Substitutions in an antibody Fv against a streptococcal glycine cleavage system H-like protein

The starting design is an antibody Fv that sits across a strand-rich, acidic face of the glycine cleavage system H-like protein from Streptococcus. The structures and binding effects described here, however plausible, are computed predictions and have not been measured.

Target sequence: MAKVANSLLITKEDNLYRISMTPELQDVLGNIAYIDFTEEDNIDVDDSLLNLESSKAVMELTSPLAGTIVSRNDEASANPDLLNQTDASKNWIVLLDNVDQAAFDALDNAKN

Starting design: VH: QVQLQESGPGLVKPSQTLSLTCSFSGFRRSISSFILGWIRQPSGKGLEWLAYILPSDRKYYNPSLKSRLTISKDTSKNQVSLKITSVTAADTAVYFCARDINQRFAYWGQGTLVTVSS VL: DIQMTQSTSSLSASVGDRVTITCRASQRLSNFLAWYQQKPGKAVKLLIYYASELRSGVPSRFSGSGSGTDYTLTISSLQQEDFATYFCQQAVEIPPTFGQGTKLEIK

Here is the predicted structure of the unmutated complex.
Amino acid sequence: MAKVANSLLITKEDNLYRISMTPELQDVLGNIAYIDFTEEDNIDVDDSLLNLESSKAVMELTSPLAGTIVSRNDEASANPDLLNQTDASKNWIVLLDNVDQAAFDALDNAKN
Amino acid sequence: QVQLQESGPGLVKPSQTLSLTCSFSGFRRSISSFILGWIRQPSGKGLEWLAYILPSDRKYYNPSLKSRLTISKDTSKNQVSLKITSVTAADTAVYFCARDINQRFAYWGQGTLVTVSS
Amino acid sequence: DIQMTQSTSSLSASVGDRVTITCRASQRLSNFLAWYQQKPGKAVKLLIYYASELRSGVPSRFSGSGSGTDYTLTISSLQQEDFATYFCQQAVEIPPTFGQGTKLEIK
């Protein structure tokens, strides 16, 4: 089940929620040069997930869901161009736990 | 309740430096994680972006004013500031601070009018 | 820089009317377009982002549509409190740029 919010893709994987880049966001950003993940694990709606700088833009990406970050795509900190890729194993941002299912269900469906 | 509050001198003489401060309250987090900016609006005119300051302290300026602008922040006071040097009548405007999320200005202050006049 | 154009500088309508405000960009935005409401003496309010996403707390009579270079803001049934100036903004690149605004006057 896939959702879209804040120009991000949200997918449920068992009891965890994966937040990833979308093609639309990647197109706007162009080549991503720097990323800086939040150090906070406990996230409310609209809390920052990461800040990034690209050839075209600067962007604070915020979470559409409250929850707890249990994993970050740390490889992308050293290699930000992973977030430019179409491969889902590369362009993910965080995994969240403790997400309210009703809040996830209320998000708009992705077109896939 | 989220509030952004601009503070400025009201009146500034030509060739002087205009200094503005914006105070942030009501957010759960410190401004240290925010992208913050300044926008101005001359009377009866459109909005003009002036500057961003990032959590990393990197700064971006409107190229048409770049040499005259300085943005800074004081995270311990939850404040962001802007200076504009060598002002002229063209700098007369309402000045807004804002928080940018995904390159859209999600939160704005009420604005403060600055008039540049002899 | 991306130029944003709102060809109509003012528009008059009555309470209950359906109102459409248009915005054109000098290049494709991939729906990274925001709409703002400005009332005299008040903070600017973000209404719509990503061309069609309604910000939480904004009345459902507001909607956004469009793609490519052409975007619209629609108020489905105009209310007294909707008297304001409306701006579009491209959210694609630095510098962020705004349309010159459309003032909505209620008869």

Numbering is sequential along each chain. Target residues K56 to T62 form the middle of the site. VH I35, Y52, L54 and Y60 gather around target V58, VH N102 pairs its backbone with target E60, and VL I94 does the same with target K56. Several arginines form salt bridges: VH R28 and R29 with the cluster of target E40, D44 and D47, VH R58 with target E53, and VH R99 with target E60. Each mutant is compared with the parent sequence, meaning the best design so far.

The first mutant carries VH S33R in CDR-H1 and is predicted to bind more tightly than the parent sequence. Serine only grazes target S48, N51 and E60. Arginine reaches target D36, forming a salt bridge and a hydrogen bond to its backbone, lies against T38 and adds a backbone hydrogen bond with N51. Its length and charge probably let it use an acidic patch beyond the reach of serine. The substitution is carried forward.

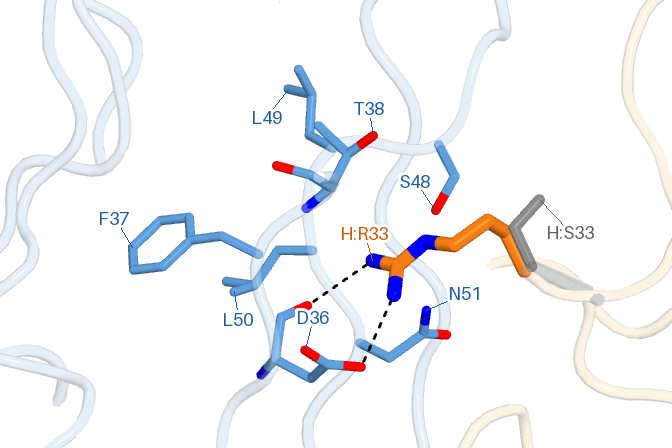
VH S33R near target D36, T38 and N51, with the old side chain in gray, the new one in orange and target residues in blue. The close-ups each come from a single predicted structure, whose polar contacts are dashed; the discussion ignores those that don't recur across predictions.

The VH I35N mutant, also in CDR-H1, is expected to show weaker binding than the parent sequence. Isoleucine rests against target V58, M59 and E60, whereas asparagine makes only a backbone hydrogen bond with E60. A polar amide is probably a poor cover for this partly hydrophobic surface, and a new salt bridge from VL R28 to target D27 does not compensate.

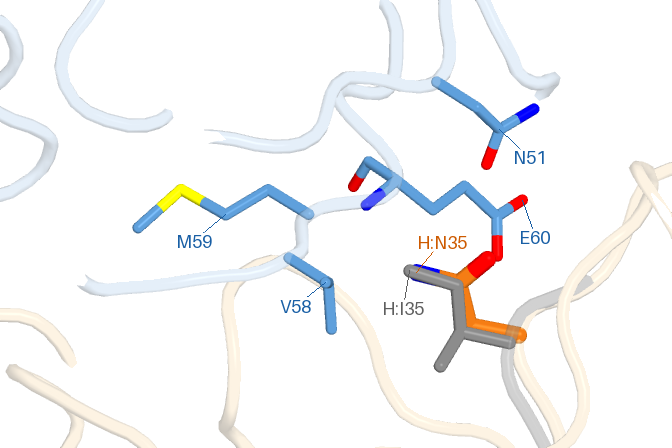
VH I35N beside target V58, M59 and E60.

On this prediction, VH R33L would make binding weaker. The contacts with target D36 and T38 disappear, and leucine merely brushes S48, N51 and E60. Its hydrocarbon side chain has no way to bond with a carboxylate, which likely contributes to the loss.

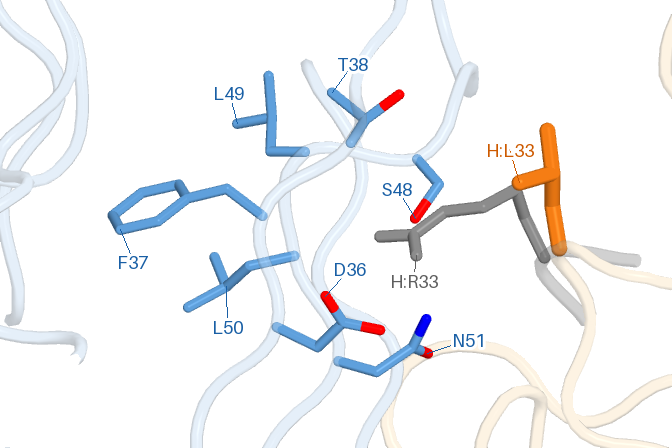
VH R33L with target D36, T38, S48 and N51.

For VH F34Y in CDR-H1, computed binding is lower. Both rings make only marginal contact with target E60, so direct contacts do not explain the result. Nearby, VH R29 and R33 lose hydrogen bonds to the backbones of target N42 and D36, and VH R28 stops packing against target D44. The added hydroxyl may shift the loop.

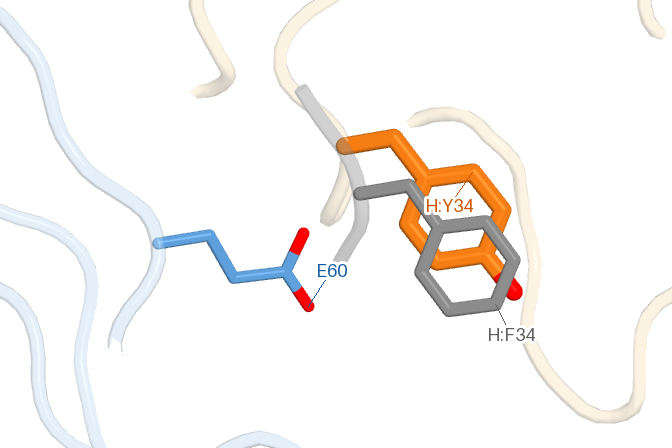
VH F34Y and target E60.

With VH R58I in CDR-H2, the result is a looser predicted binder than the parent sequence. Arginine lies along target E53 and forms a salt bridge with it, while isoleucine hardly reaches it. The hydrogen bond from VH Y60 to the same glutamate also goes, suggesting that a short, nonpolar side chain leaves this acid short of partners.

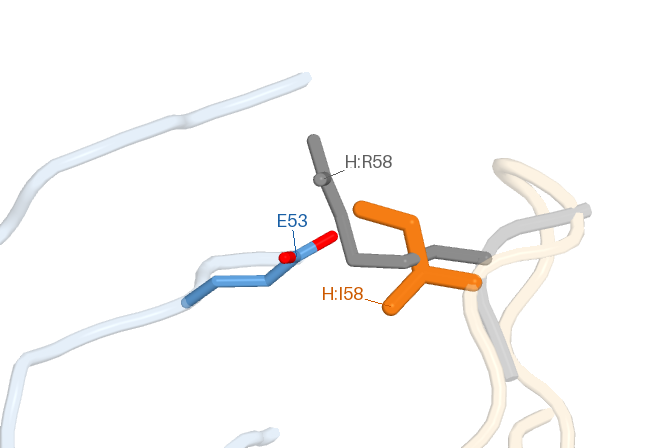
VH R58I beside target E53.

The VH R33W mutant is expected to bind far more weakly than the parent sequence. Tryptophan spreads over target D36, F37, T38 and N51 but loses the salt bridge and hydrogen bond to D36. VH R29 also gives up its links to target D47 and N42, gaining a hydrogen bond to T38. The bulky ring seems to add packing at the expense of the loop's polar network.

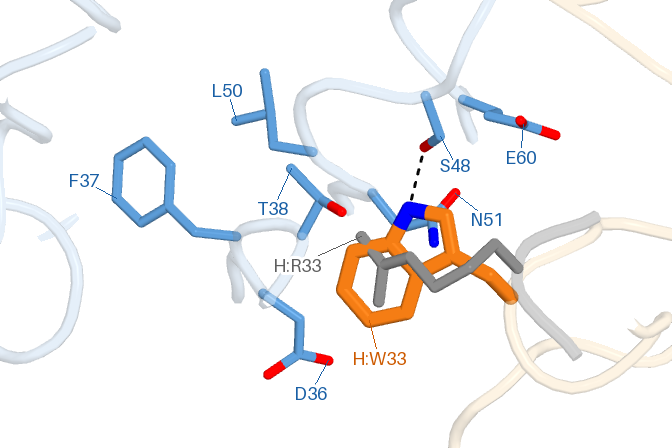
VH R33W among target D36, F37, T38 and N51.

As modelled, VH I101V in CDR-H3 would make binding much stronger. Isoleucine leans on target T62, whereas valine, one carbon smaller, settles against E60. The neighbouring VH N102 now hydrogen-bonds to both the side chain and the backbone of target T62 and touches N6. The smaller side chain plausibly makes room for those bonds. This substitution joins VH S33R in the parent sequence.

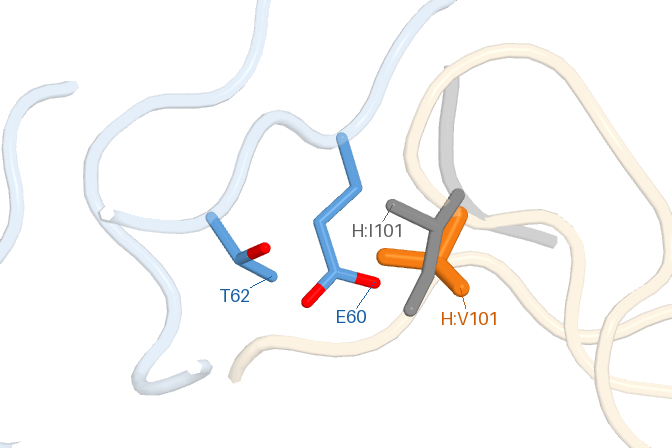
VH I101V with target E60 and T62.

For VH R33S, which restores the starting serine, predicted binding is much lower. The backbone hydrogen bond with target N51 survives, but the contacts with D36 and T38 do not. VH V101 shifts from target E60 to T62, and VH I35 loses a backbone hydrogen bond that it makes with target E60 in the parent sequence. The effect thus appears to spread to the middle of the site.

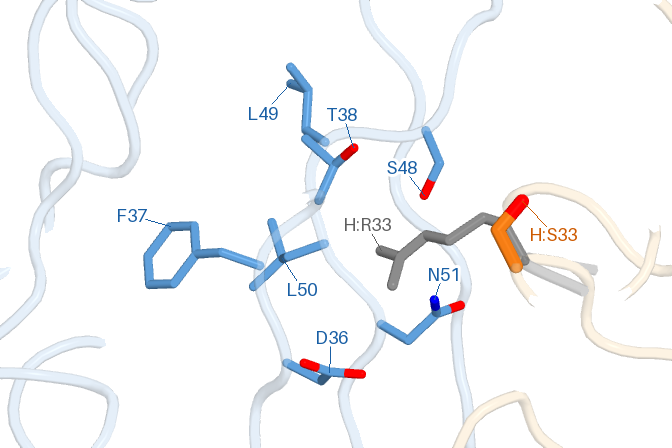
VH R33S near target D36, T38 and N51.

VH R33L, now evaluated alongside VH V101, gives a far looser predicted binder than the parent sequence. Leucine again gives up target D36 and T38 for glancing contact with S48, N51 and E60, and VH V101 moves from target E60 to T62. The improved CDR-H3 apparently cannot make up for the missing CDR-H1 contacts.

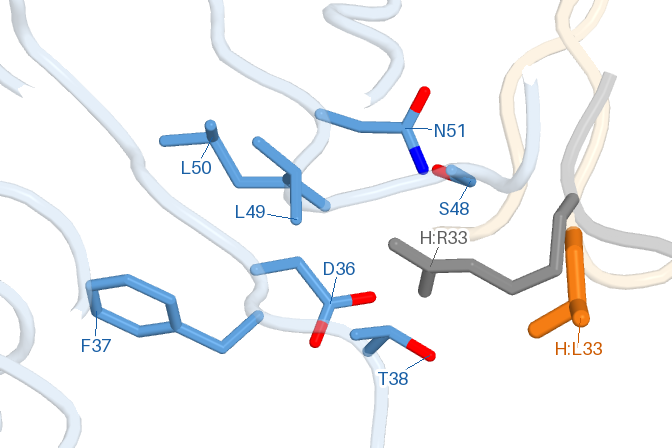
VH R33L beside target D36, T38, S48 and N51.

The VH R33T mutant is expected to show much weaker binding than the parent sequence. Like serine, threonine retains only the backbone hydrogen bond with target N51. VH I35 and V101 each lose a contact with target E60, and VH N102 leaves target N6. Although polar, threonine is probably too short to reach the acids around this position.

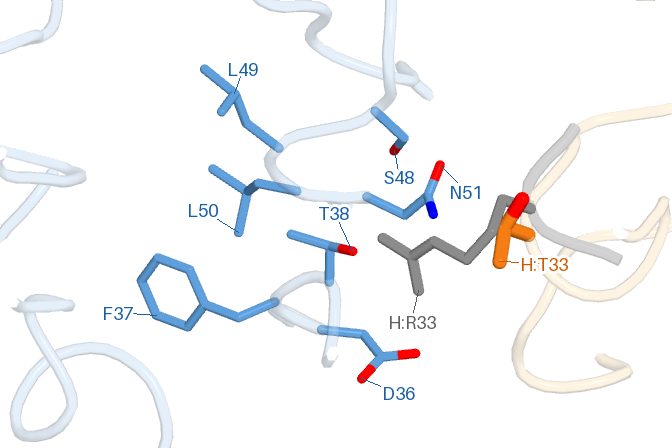
VH R33T with target D36, T38 and N51.

On this prediction, VH R58H would leave binding about the same. Histidine still lies against target E53 and replaces the salt bridge with a hydrogen bond. Together with the isoleucine result, this suggests that the glutamate needs a close polar partner, though not necessarily a charged one. The parent sequence keeps arginine.

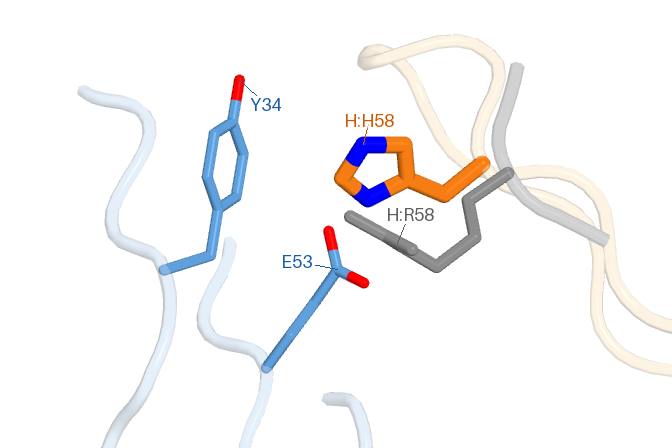
VH R58H near target Y34 and E53.

For VH R99H in CDR-H3, computed binding is much lower. The salt bridge to target E60 becomes a hydrogen bond. That glutamate also loses its backbone hydrogen bond with VH I35 and its packing with VH V101, while VH N102 loses target N6. Histidine is shorter and mostly uncharged, and this central acid seems less tolerant of the exchange than target E53.

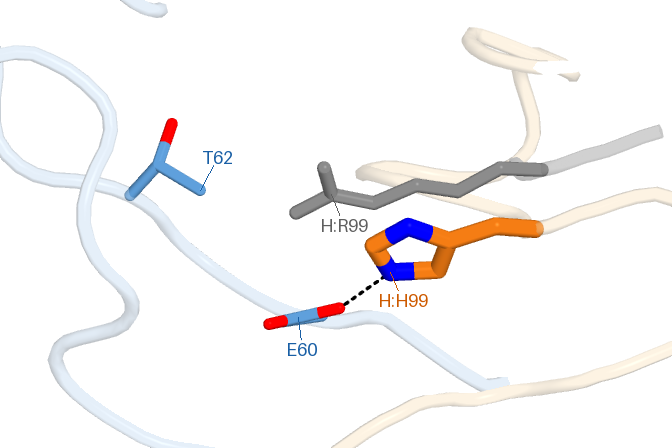
VH R99H beside target E60 and T62.

With VH V101L, the modelled binder is looser than the parent sequence. Leucine rests on target T62, as the original isoleucine does, and gives up valine's contact with E60. Both larger side chains fare worse than valine, which suggests that fit matters more here than added hydrophobic surface.

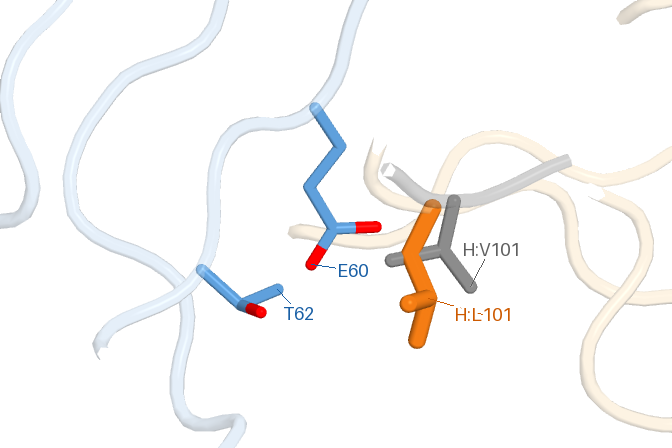
VH V101L with target E60 and T62.

The VH R33K mutant is expected to bind far more weakly than the parent sequence. Lysine keeps the positive charge but pairs with target E39, leaving D36 and T38. VH R29 loses its salt bridge to target E40, and VH I35 and V101 each lose a contact with target E60. Charge alone appears insufficient, perhaps because lysine lacks arginine's flat guanidinium group, which can pack and donate hydrogen bonds at once.

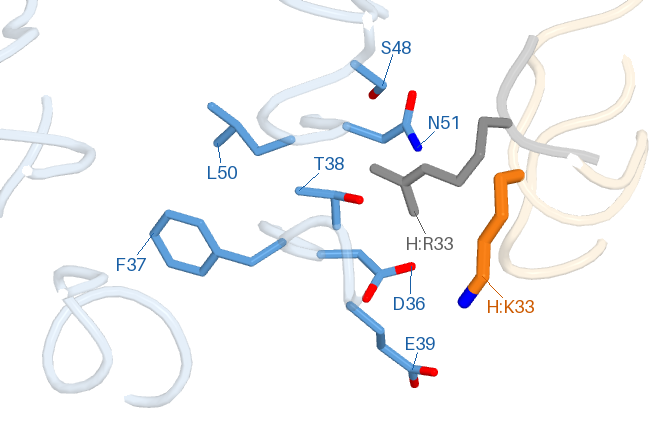
VH R33K among target D36, T38, E39 and N51.

As modelled, VH R33Y would make little difference to binding. Tyrosine loses target D36 but lies against T38, E40 and S48, hydrogen-bonds to E40, and makes backbone hydrogen bonds with S48 and N51. Of the residues tried here, only arginine and tyrosine combine packing against target T38 with a side-chain bond to an acid, which may be why they fare alike. Arginine stays in the parent sequence.

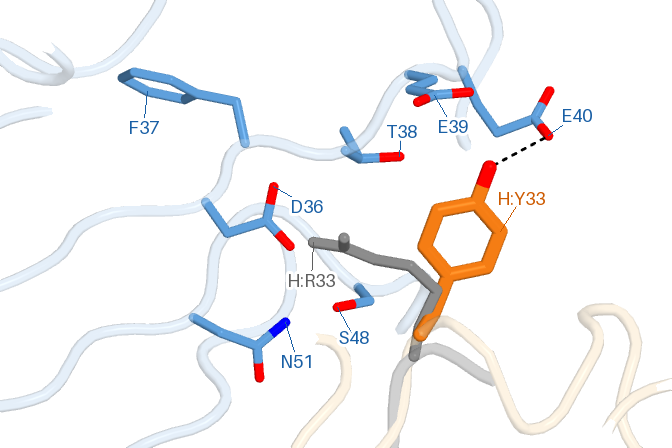
VH R33Y near target D36, T38, E40, S48 and N51.

For VH R104P in CDR-H3, predicted binding is much lower. Arginine only skims target N6 and proline makes no lasting contact, so direct contacts explain little. Proline restricts the backbone and removes its amide hydrogen, which could distort the loop. The loss of the backbone hydrogen bond between VH I35 and target E60 is consistent with an indirect effect.

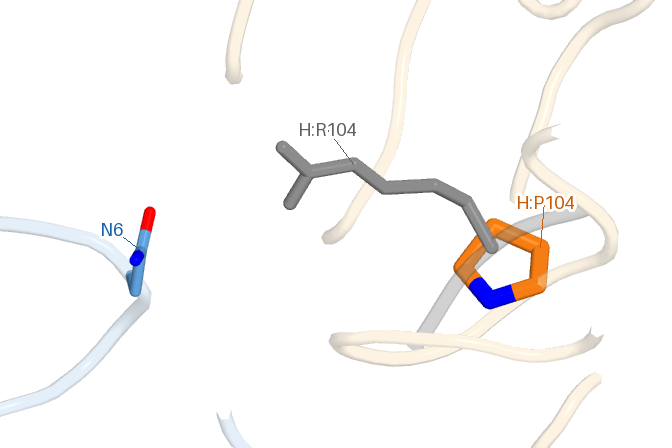
VH R104P and target N6.

The best design overall carries VH S33R and VH I101V, with VL unchanged. It is predicted to bind much more strongly than the starting design, and its interface is modelled with confidence.

Final design: VH: QVQLQESGPGLVKPSQTLSLTCSFSGFRRSISRFILGWIRQPSGKGLEWLAYILPSDRKYYNPSLKSRLTISKDTSKNQVSLKITSVTAADTAVYFCARDVNQRFAYWGQGTLVTVSS VL: DIQMTQSTSSLSASVGDRVTITCRASQRLSNFLAWYQQKPGKAVKLLIYYASELRSGVPSRFSGSGSGTDYTLTISSLQQEDFATYFCQQAVEIPPTFGQGTKLEIK

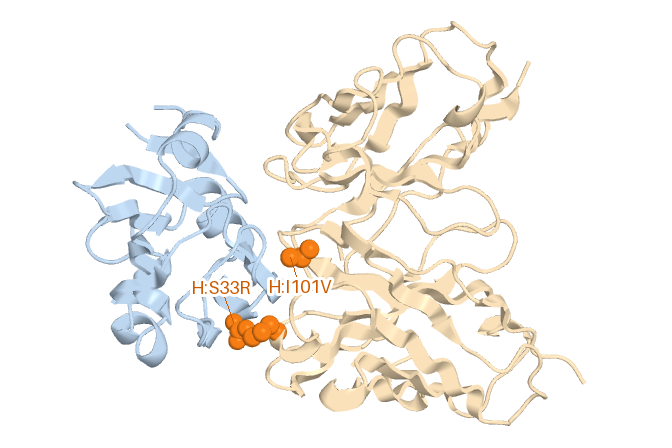
The whole final complex, with the target in pale blue, the binder in pale orange and the side chains of VH S33R and I101V as orange spheres.

The predictions favor a binder that covers target V58 to T62 closely and supplies partners for the surrounding acids. In the middle, they favor hydrophobic isoleucine at VH 35, arginine at VH 99 to pair with target E60, and compact valine at VH 101, which seems to let VH N102 bond to target T62. VH 33 is best served by a long side chain that both lies against target T38 and bonds to a nearby acid, as arginine and tyrosine do. VH 58 needs a polar partner for target E53, either arginine or histidine. The salt bridges of VH R28 and R29 and the backbone pairing of VL I94 persist in the final design, though these positions are untested.

The substitutions to avoid, on these predictions, are asparagine at VH 35, isoleucine at VH 58, histidine at VH 99, larger aliphatic residues at VH 101, and small residues, leucine, tryptophan or lysine at VH 33. Positions that scarcely meet the target also deserve care, since tyrosine at VH 34 and proline at VH 104 both lower predicted binding, possibly by changing the shape of their loops.